Engineer: The target is a bacterial corrinoid adenosyltransferase, and the binder is a 71-residue miniprotein.

Target sequence: MTRLADGTVSAKTHMRVECYGLVDELNSHIGLLIALLPDEALHMQSTLQLLQHELFDLGAELALPGSAQNKDVWRVTHEWTFRLEQEMDRMSQDLSPLKQFILPGGSLVAAQAHVVRTLTRRCERQVVMLGEHERLNPALLPYLNRLSDWFFVLARWLIRCEGLREVIWQKESERK

Starting binder: GEYPYAGISLEDNILIARYFVRVYLEEKGLSLSKEAIDELVRQLGEAYQKDINAGATKNLERNMEEFVKKQ

A model of the two together, with the target as the first chain:
């Protein structure tokens, strides 16, 4: 029953409000991630700020009701996702493939990157639920899906930049 | 608390996978049995769960394409 039948917003919160609220929260946490960047990774600020601009545009797109969703208003493109893939490939060139799961953390900035990663996945889940009921830009969810992986790779890349090591998850039977 | 990597919810991964499968089948004009769809969704959700190197989402369309060819 979430509708704008008379041009006014219903008094009740609806799924769309939840989605763009989460995107705003995610974007704020990226701001914190930028503020925590070590000297070795300061050159990543412009890349992260580009993501903030993109998420702002994505949030504005999500604020439109389903009846207003069409190619003329859509801002997110598949080129954004392709760029994320290229950036992940570049960061990954300096990383060894993992053989075991890792715990999120290892440094303050890496821990924050993992917070951002999980918020990205939370955004993705909420947008999937919205998309069960309303038309969405077909490029939107691929972008969010890839962005969570991008922050995973960034967290690992930051640990390497800092000269630190990731903490390997251990099964209970293997713990001291 | 939800662990960002080791504690990822299988239910969330299944939900996400089902969406991508639905969009893929619609885009390609394909039809699969309910059983085949459920199996593909399960395989993709498990791939997300096991993806320690963030490769599963990068290969999503290819994985779906390969599954459909085997049907």
């Amino acid at each position: 029953m979430t509708r704008l039948a008379d041009g006014t917003v219903s008094a009740k919160t609806h799924m769309r409000v939840e989605c763009y609220g989460l995107v705003d929260e995610l974007n704020s946490h990226i701001g914190l991630l930028i503020a925590l960047l070590p000297d070795e990774a300061l050159h990543m600020q412009s890349t992260l700020q580009l993501l903030q601009h993109e998420l702002f545009d994505l949030g504005a797109e999500l604020a439109l009701p389903g009846s207003a969703q069409n190619k003329d208003v859509w801002r997110v493109t598949h080129e954004w996702t392709f760029r994320l893939e290229q950036e992940m490939d570049r960061m990954s060139q300096d990383l060894s493939p993992l053989k075991q799961f890792i715990l999120p953390g290892g440094s303050l900035v890496a821990a924050q990157a993992h917070v951002v990663r999980t918020l990205t996945r939370r955004c993705e889940r909420q947008v999937v639920m919205l998309g069960e009921h309303e038309r969405l830009n077909p490029a939107l969810l691929p972008y969010l899906n890839r962005l969570s992986d991008w922050f995973f790779v960034l967290a690992r890349w930051l640990i390497r930049c800092e000269g630190l090591r990731e903490v390997i998850w251990q099964k209970e039977s293997e713990r001291k | 608390g939800e662990y960002p990597y080791a504690g990822i919810s299988l239910e969330d991964n299944i939900l996400i996978a089902r969406y991508f499968v639905r969009v893929y089948l619609e885009e390609k004009g394909l039809s699969l049995s309910k059983e085949a769809i459920d199996e593909l969704v399960r395989q993709l959700g498990e791939a997300y769960q096991k993806d320690i190197n963030a490769g599963a989402t990068k290969n999503l369309e290819r994985n779906m394409e390969e599954f459909v060819k085997k049907q």

How does this design sit on the target?

Analyst: It has no reliable placement, so its contacts cannot be assigned. All the structures and binding outcomes here are computed, with no affinity measurements behind them.

Engineer: The first variant has L15F in the binder's first helix and Q49I in its second. What happens?

Analyst: The pair is predicted to be harmless but no real help, so the starting design remains the parent, the design that new variants are built on and compared with. F15 rests against target V128 and M129, while I49 grazes target F101. These hydrophobic contacts look reasonable, yet bring no clear gain.

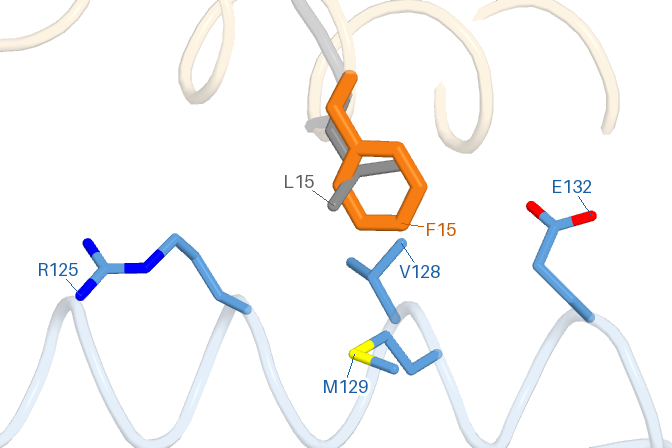
L15F near target R125, V128, M129 and E132, with the old side chain gray, the new one orange and target residues blue. These views use one predicted model apiece and draw its polar contacts as dashes; the text goes by what most predictions agree on, which may be fewer bonds.

Engineer: What about I52D, which puts an acid in a binder loop?

Analyst: It is predicted to impair binding and is dropped. Neither version has a dependable pose, so contacts cannot explain the result.

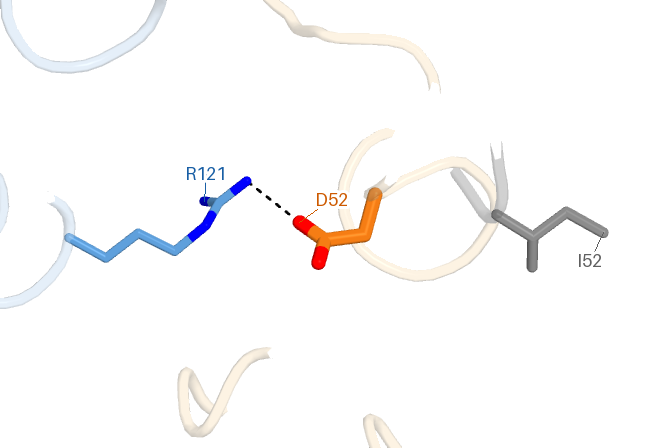
I52D near target R121, with the old binder laid onto the new pose.

Engineer: And K58Q, removing a positive charge from the binder's third helix?

Analyst: This variant is predicted to bind more weakly, and the parent stays. Its placement is also uncertain, which leaves the cause open.

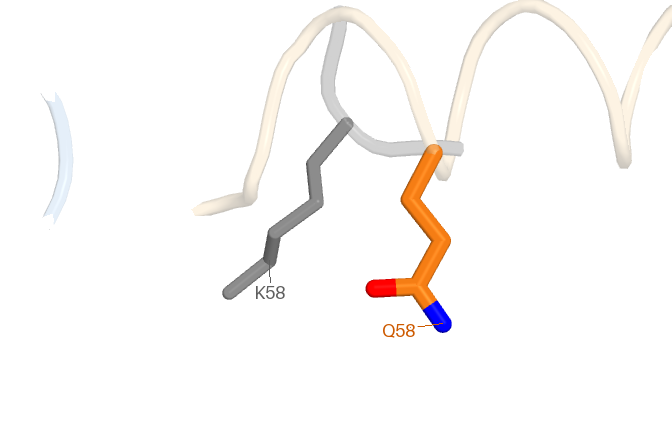
K58Q, with the old binder laid onto the new pose and no target residue near enough to draw.

Engineer: How do two loop substitutions, P4Y and G55F, fare together?

Analyst: The modelled interface improves greatly, and this becomes the parent. The binder now has a defined position, with F55 against target N145 and Y4 brushing target L98, Q100, F101 and I102. The two aromatic rings may supply anchoring surface that proline and glycine lack, though their contributions cannot be separated.

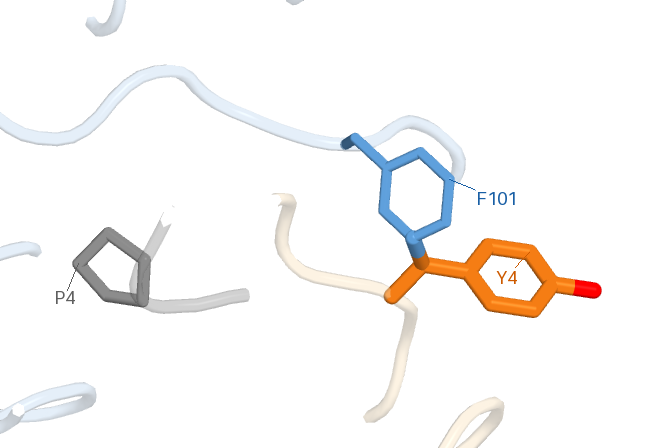
P4Y near target F101, with the old binder laid onto the new pose.

Engineer: In that parent, loop residue A6 lightly touches target F101 and I102, and I16 in the first helix lies against target E124. What do A6M and I16E do?

Analyst: They are expected to reduce affinity sharply and are discarded. The binder loses its reliable pose. A plausible cause is that I16E replaces a packing side chain with a negative charge beside target E124, but the methionine could contribute too.

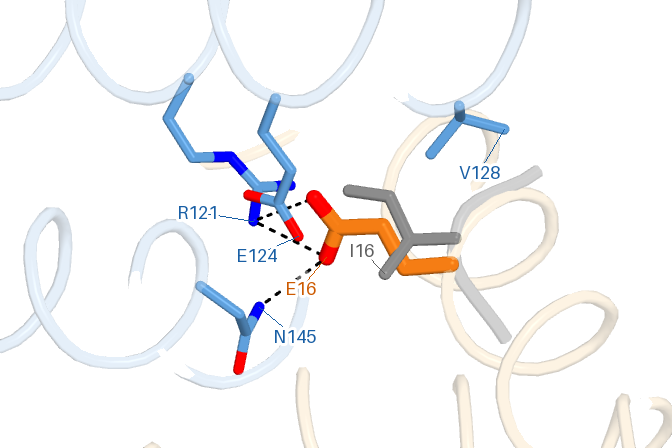
I16E among target R121, E124, V128 and N145.

Engineer: The binder's loop residue Y3 leans on target L98 and K99. What does Y3H change?

Analyst: Predicted binding is about the same, and the parent keeps its tyrosine. Histidine makes no consistent target contact, which suggests that the tyrosine's packing adds little at this stage.

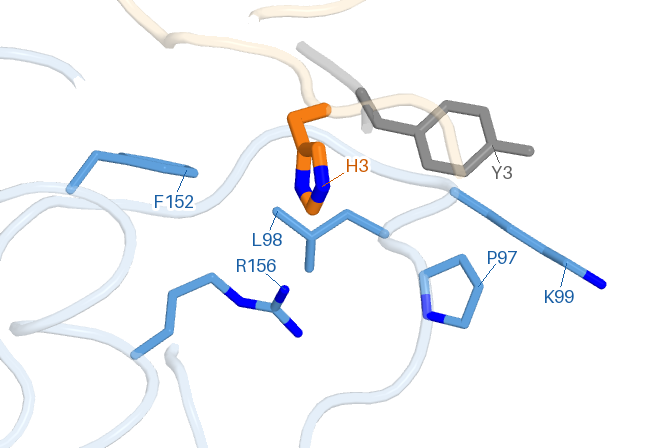
Y3H near target P97, L98, K99, F152 and R156.

Engineer: Next are Y5E and F55I, both in loops. Y5 sits against target R117 and F152, and F55 against target N145.

Analyst: This combination is predicted to be very harmful, so neither is kept. E5 still meets target F152 but lies near target D149, where like charges probably repel. I55 still meets target N145, while binder F20 loses its packing with target L141. Either substitution, or both, could be responsible.

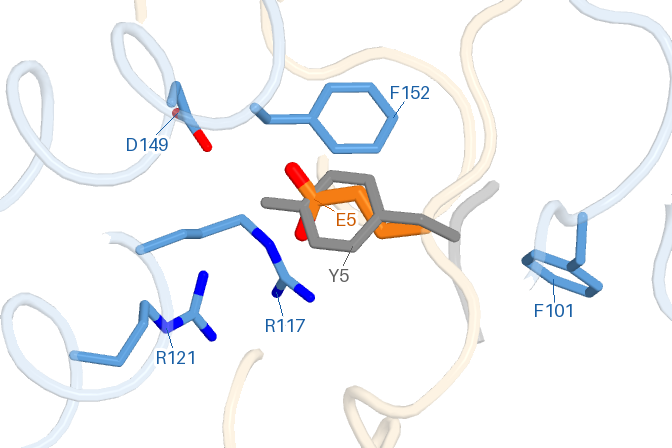
Y5E near target F101, R117, R121, D149 and F152.

Engineer: Y19, in the binder's first helix, covers target V128 and L141. How does Y19M compare?

Analyst: The modelled interface deteriorates, and Y19 stays. Methionine reaches both of those residues plus target G131, and binder Y4 gains contact with target K99, so the contacts alone don't explain the loss. Perhaps a broad, rigid ring suits this hydrophobic patch better than a flexible chain.

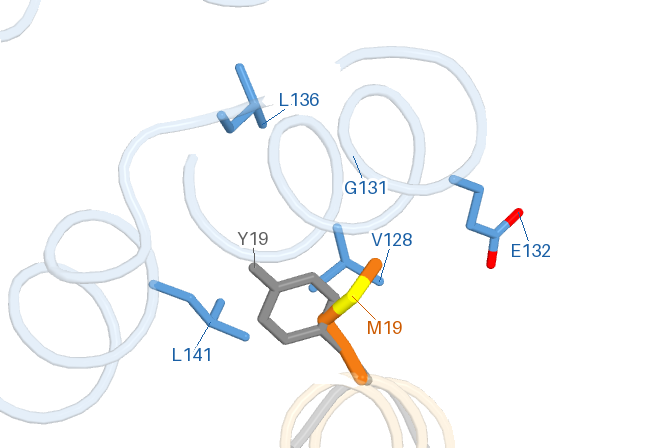
Y19M beside target V128, G131, E132, L136 and L141.

Engineer: What about Y5S with A56R? Y5 still lies against target R117 and F152, and loop residue A56 just reaches target E85 and R146.

Analyst: Together they are expected to enhance affinity, and both enter the parent. R56 lies along target E85 and forms a salt bridge with target D89, while the backbone of binder F55 gains a hydrogen bond to target R146. S5 only skims target F101 and F152. Matching a positive charge to that acidic patch is the likeliest benefit, although neither substitution is tested alone.

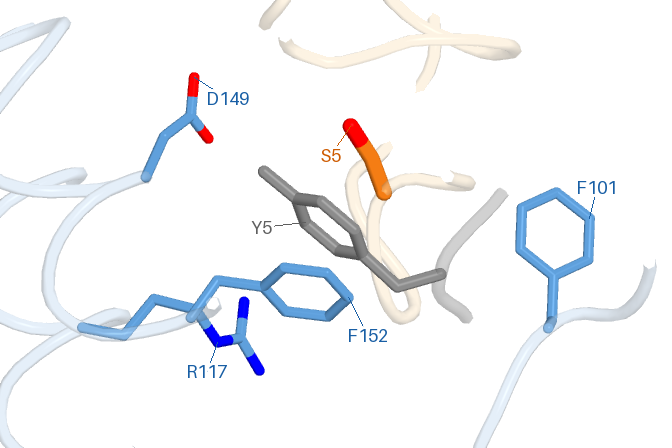
Y5S near target F101, R117, D149 and F152.

Engineer: I8, in a binder loop, makes glancing contact with target R117 and R121. What comes of I8N?

Analyst: It is predicted to bind more tightly and becomes the parent. N8 settles against target R121. A polar amide probably suits the surroundings of two arginines better than a hydrophobic side chain that hardly packs.

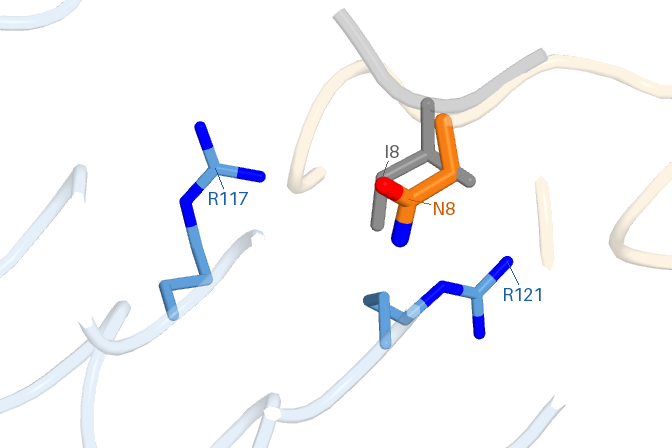
I8N beside target R117 and R121.

Engineer: Now take N8D with F55I. N8 contacts target R121, while F55 contacts target N145 and hydrogen bonds through its backbone to target R146.

Analyst: The modelled interface deteriorates badly, and the parent is unchanged. D8 forms a salt bridge with target R117, but I55 only grazes target N145 and R146, without the hydrogen bond. Both variants containing F55I fare far worse, which casts suspicion on the beta-branched isoleucine in this loop without isolating it. A new salt bridge evidently doesn't guarantee a net gain.

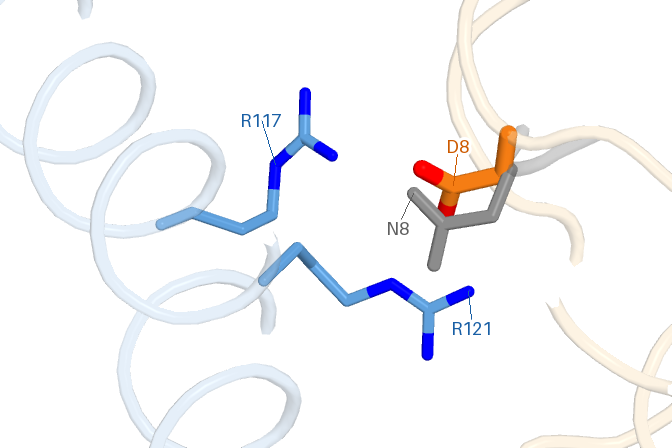
N8D beside target R117 and R121.

Engineer: T57, in the binder's third helix, rests on target F82 and hydrogen bonds to target E85 through both backbone and side chain. What does T57P do?

Analyst: Proline is predicted to be harmful and is not kept. It makes only faint contact with target T81 and E85, and having neither a backbone NH nor a hydroxyl, it cannot donate either hydrogen bond. Binder Y19 also loses contact with target G131, and binder F55 its bond to target R146. These losses apparently outweigh new packing of binder D12 and L15 on target R125 and a salt bridge from binder R56 to target E85.

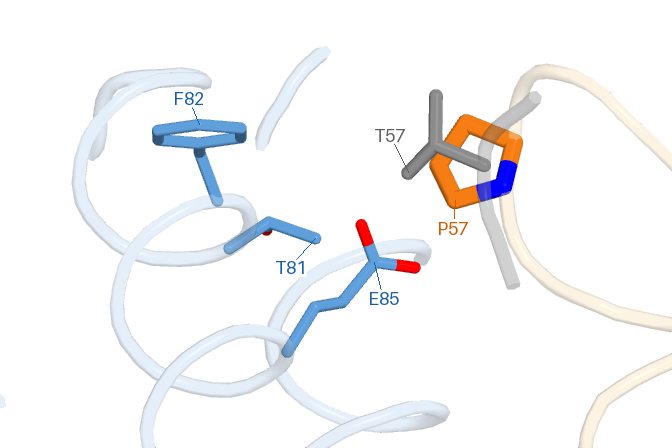
T57P near target T81, F82 and E85.

Engineer: And T57S, starting from those same threonine contacts?

Analyst: That is predicted to be harmless, with no clear advantage, so T57 stays. Serine gives up the packing on target F82 but preserves both hydrogen bonds to target E85. Set beside proline, this suggests the bonds matter more than threonine's methyl group.

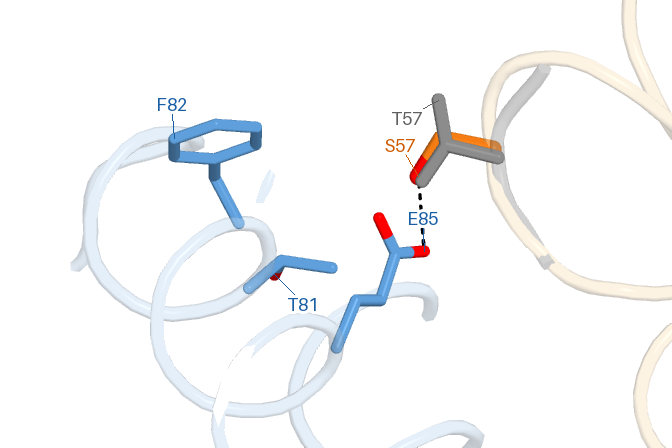
T57S near target T81, F82 and E85.

Engineer: In the current parent, Y3 only brushes target L98 and K99. How about Y3M?

Analyst: Expected affinity hardly moves, and tyrosine is retained. Methionine touches the same two residues just as lightly. Together with the histidine result, this implies that position 3 tolerates quite different side chains.

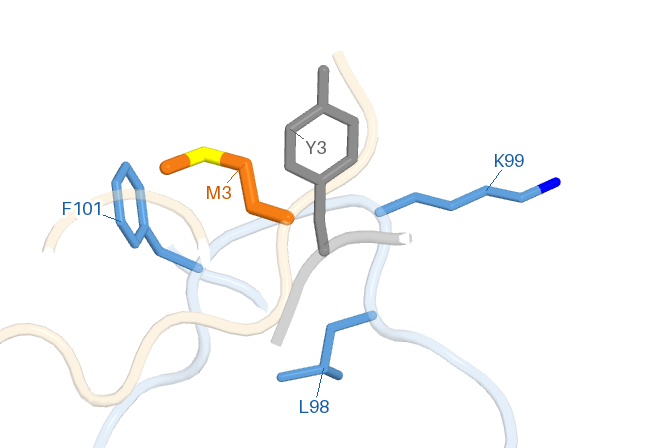
Y3M near target L98, K99 and F101.

Engineer: Binder A6 now sits at the edge of target R117 and F152. What is the effect of A6P?

Analyst: It is predicted to improve binding and is carried forward. P6 packs against both residues. Binder E2, L15 and I52 gain packing on target P97, R125 and F152 respectively, though binder Y48 loses a hydrogen bond to target R121. The proline ring may add contact surface while stiffening the loop in a shape that fits.

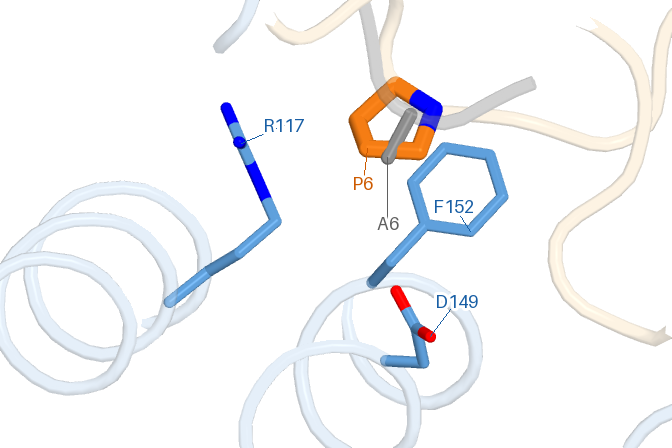
A6P beside target R117, D149 and F152.

Engineer: Consider Y48W with T57Y. Y48, in the second helix, hydrogen bonds to target N145 and D149 and lies against the latter. T57 has its two bonds to target E85.

Analyst: The pair is expected to reduce affinity and is set aside. W48 packs against target R121 and N145 and still bonds to D149, but no longer to N145. Y57 reaches target H78, F82 and P142, keeping only the backbone bond to E85. Binder Y4 and F55 gain packing, but binder E2 leaves target P97, and binder Y3 loses its backbone bond to target L98 and its contact with K99. The added bulk may not repay the lost hydrogen bonds, though neither substitution can be blamed alone.

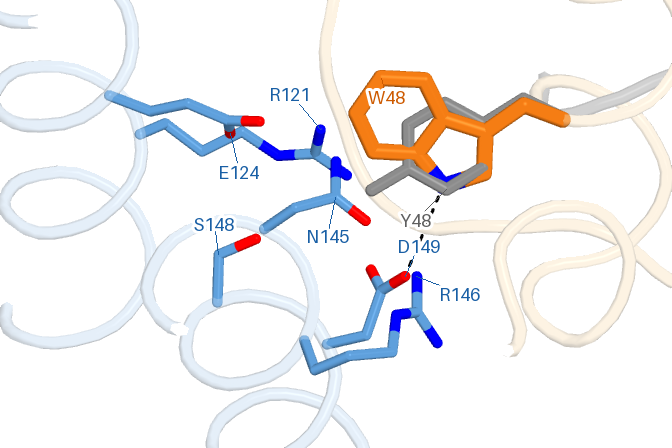
Y48W among target R121, E124, N145, R146, S148 and D149.

Engineer: Which design comes out best overall?

Analyst: The one carrying P4Y, Y5S, A6P, I8N, G55F and A56R. It is predicted to bind far more tightly than the start, with a confidently modelled interface.

Final binder: GEYYSPGNSLEDNILIARYFVRVYLEEKGLSLSKEAIDELVRQLGEAYQKDINAFRTKNLERNMEEFVKKQ

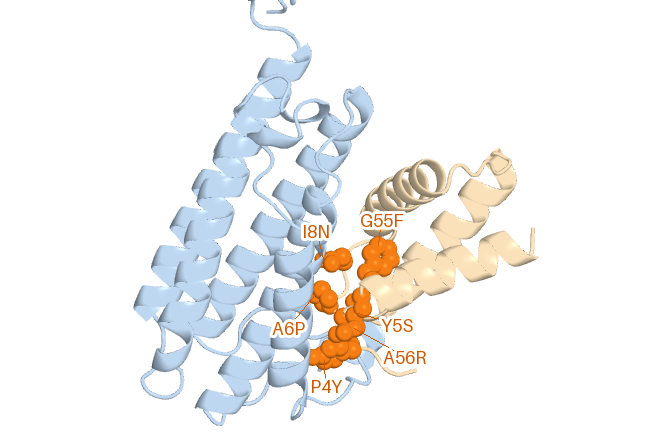
The whole final complex, with the target pale blue, the binder pale orange and side chains that differ from the start as orange spheres.

Engineer: So what does this target want from a binder?

Analyst: The predictions favor three cooperating regions. In the binder's opening loop, Y4 hydrogen bonds to target S92 and meets V153, a proline at 6 fits target R117 and F152, and a neutral polar residue at 8 suits target R121. Position 3 bonds to target L98 through its backbone, and its side chain seems less important.

Along the first helix, they favor hydrophobic I16 against target E124, aromatic Y19 over target V128 and L141, and F20 against target L141, P142 and N145. Binder D12 adds a salt bridge to target R125, and binder N13 a hydrogen bond to target R121.

Further along, they favor Y48 bonding to target N145 and D149, the backbones of I52 and F55 bonding to target R146, a positive residue at 56 for target D89, and a small hydroxyl side chain at 57 for target E85.

They disfavor methionine at 19, aspartate at 52, glutamine at 58 and proline at 57. With less certainty, because those substitutions come in pairs, they also argue against isoleucine at 55, bulkier rings at 48 and 57, and acids at 5 or 16, which face the target's own D149 and E124.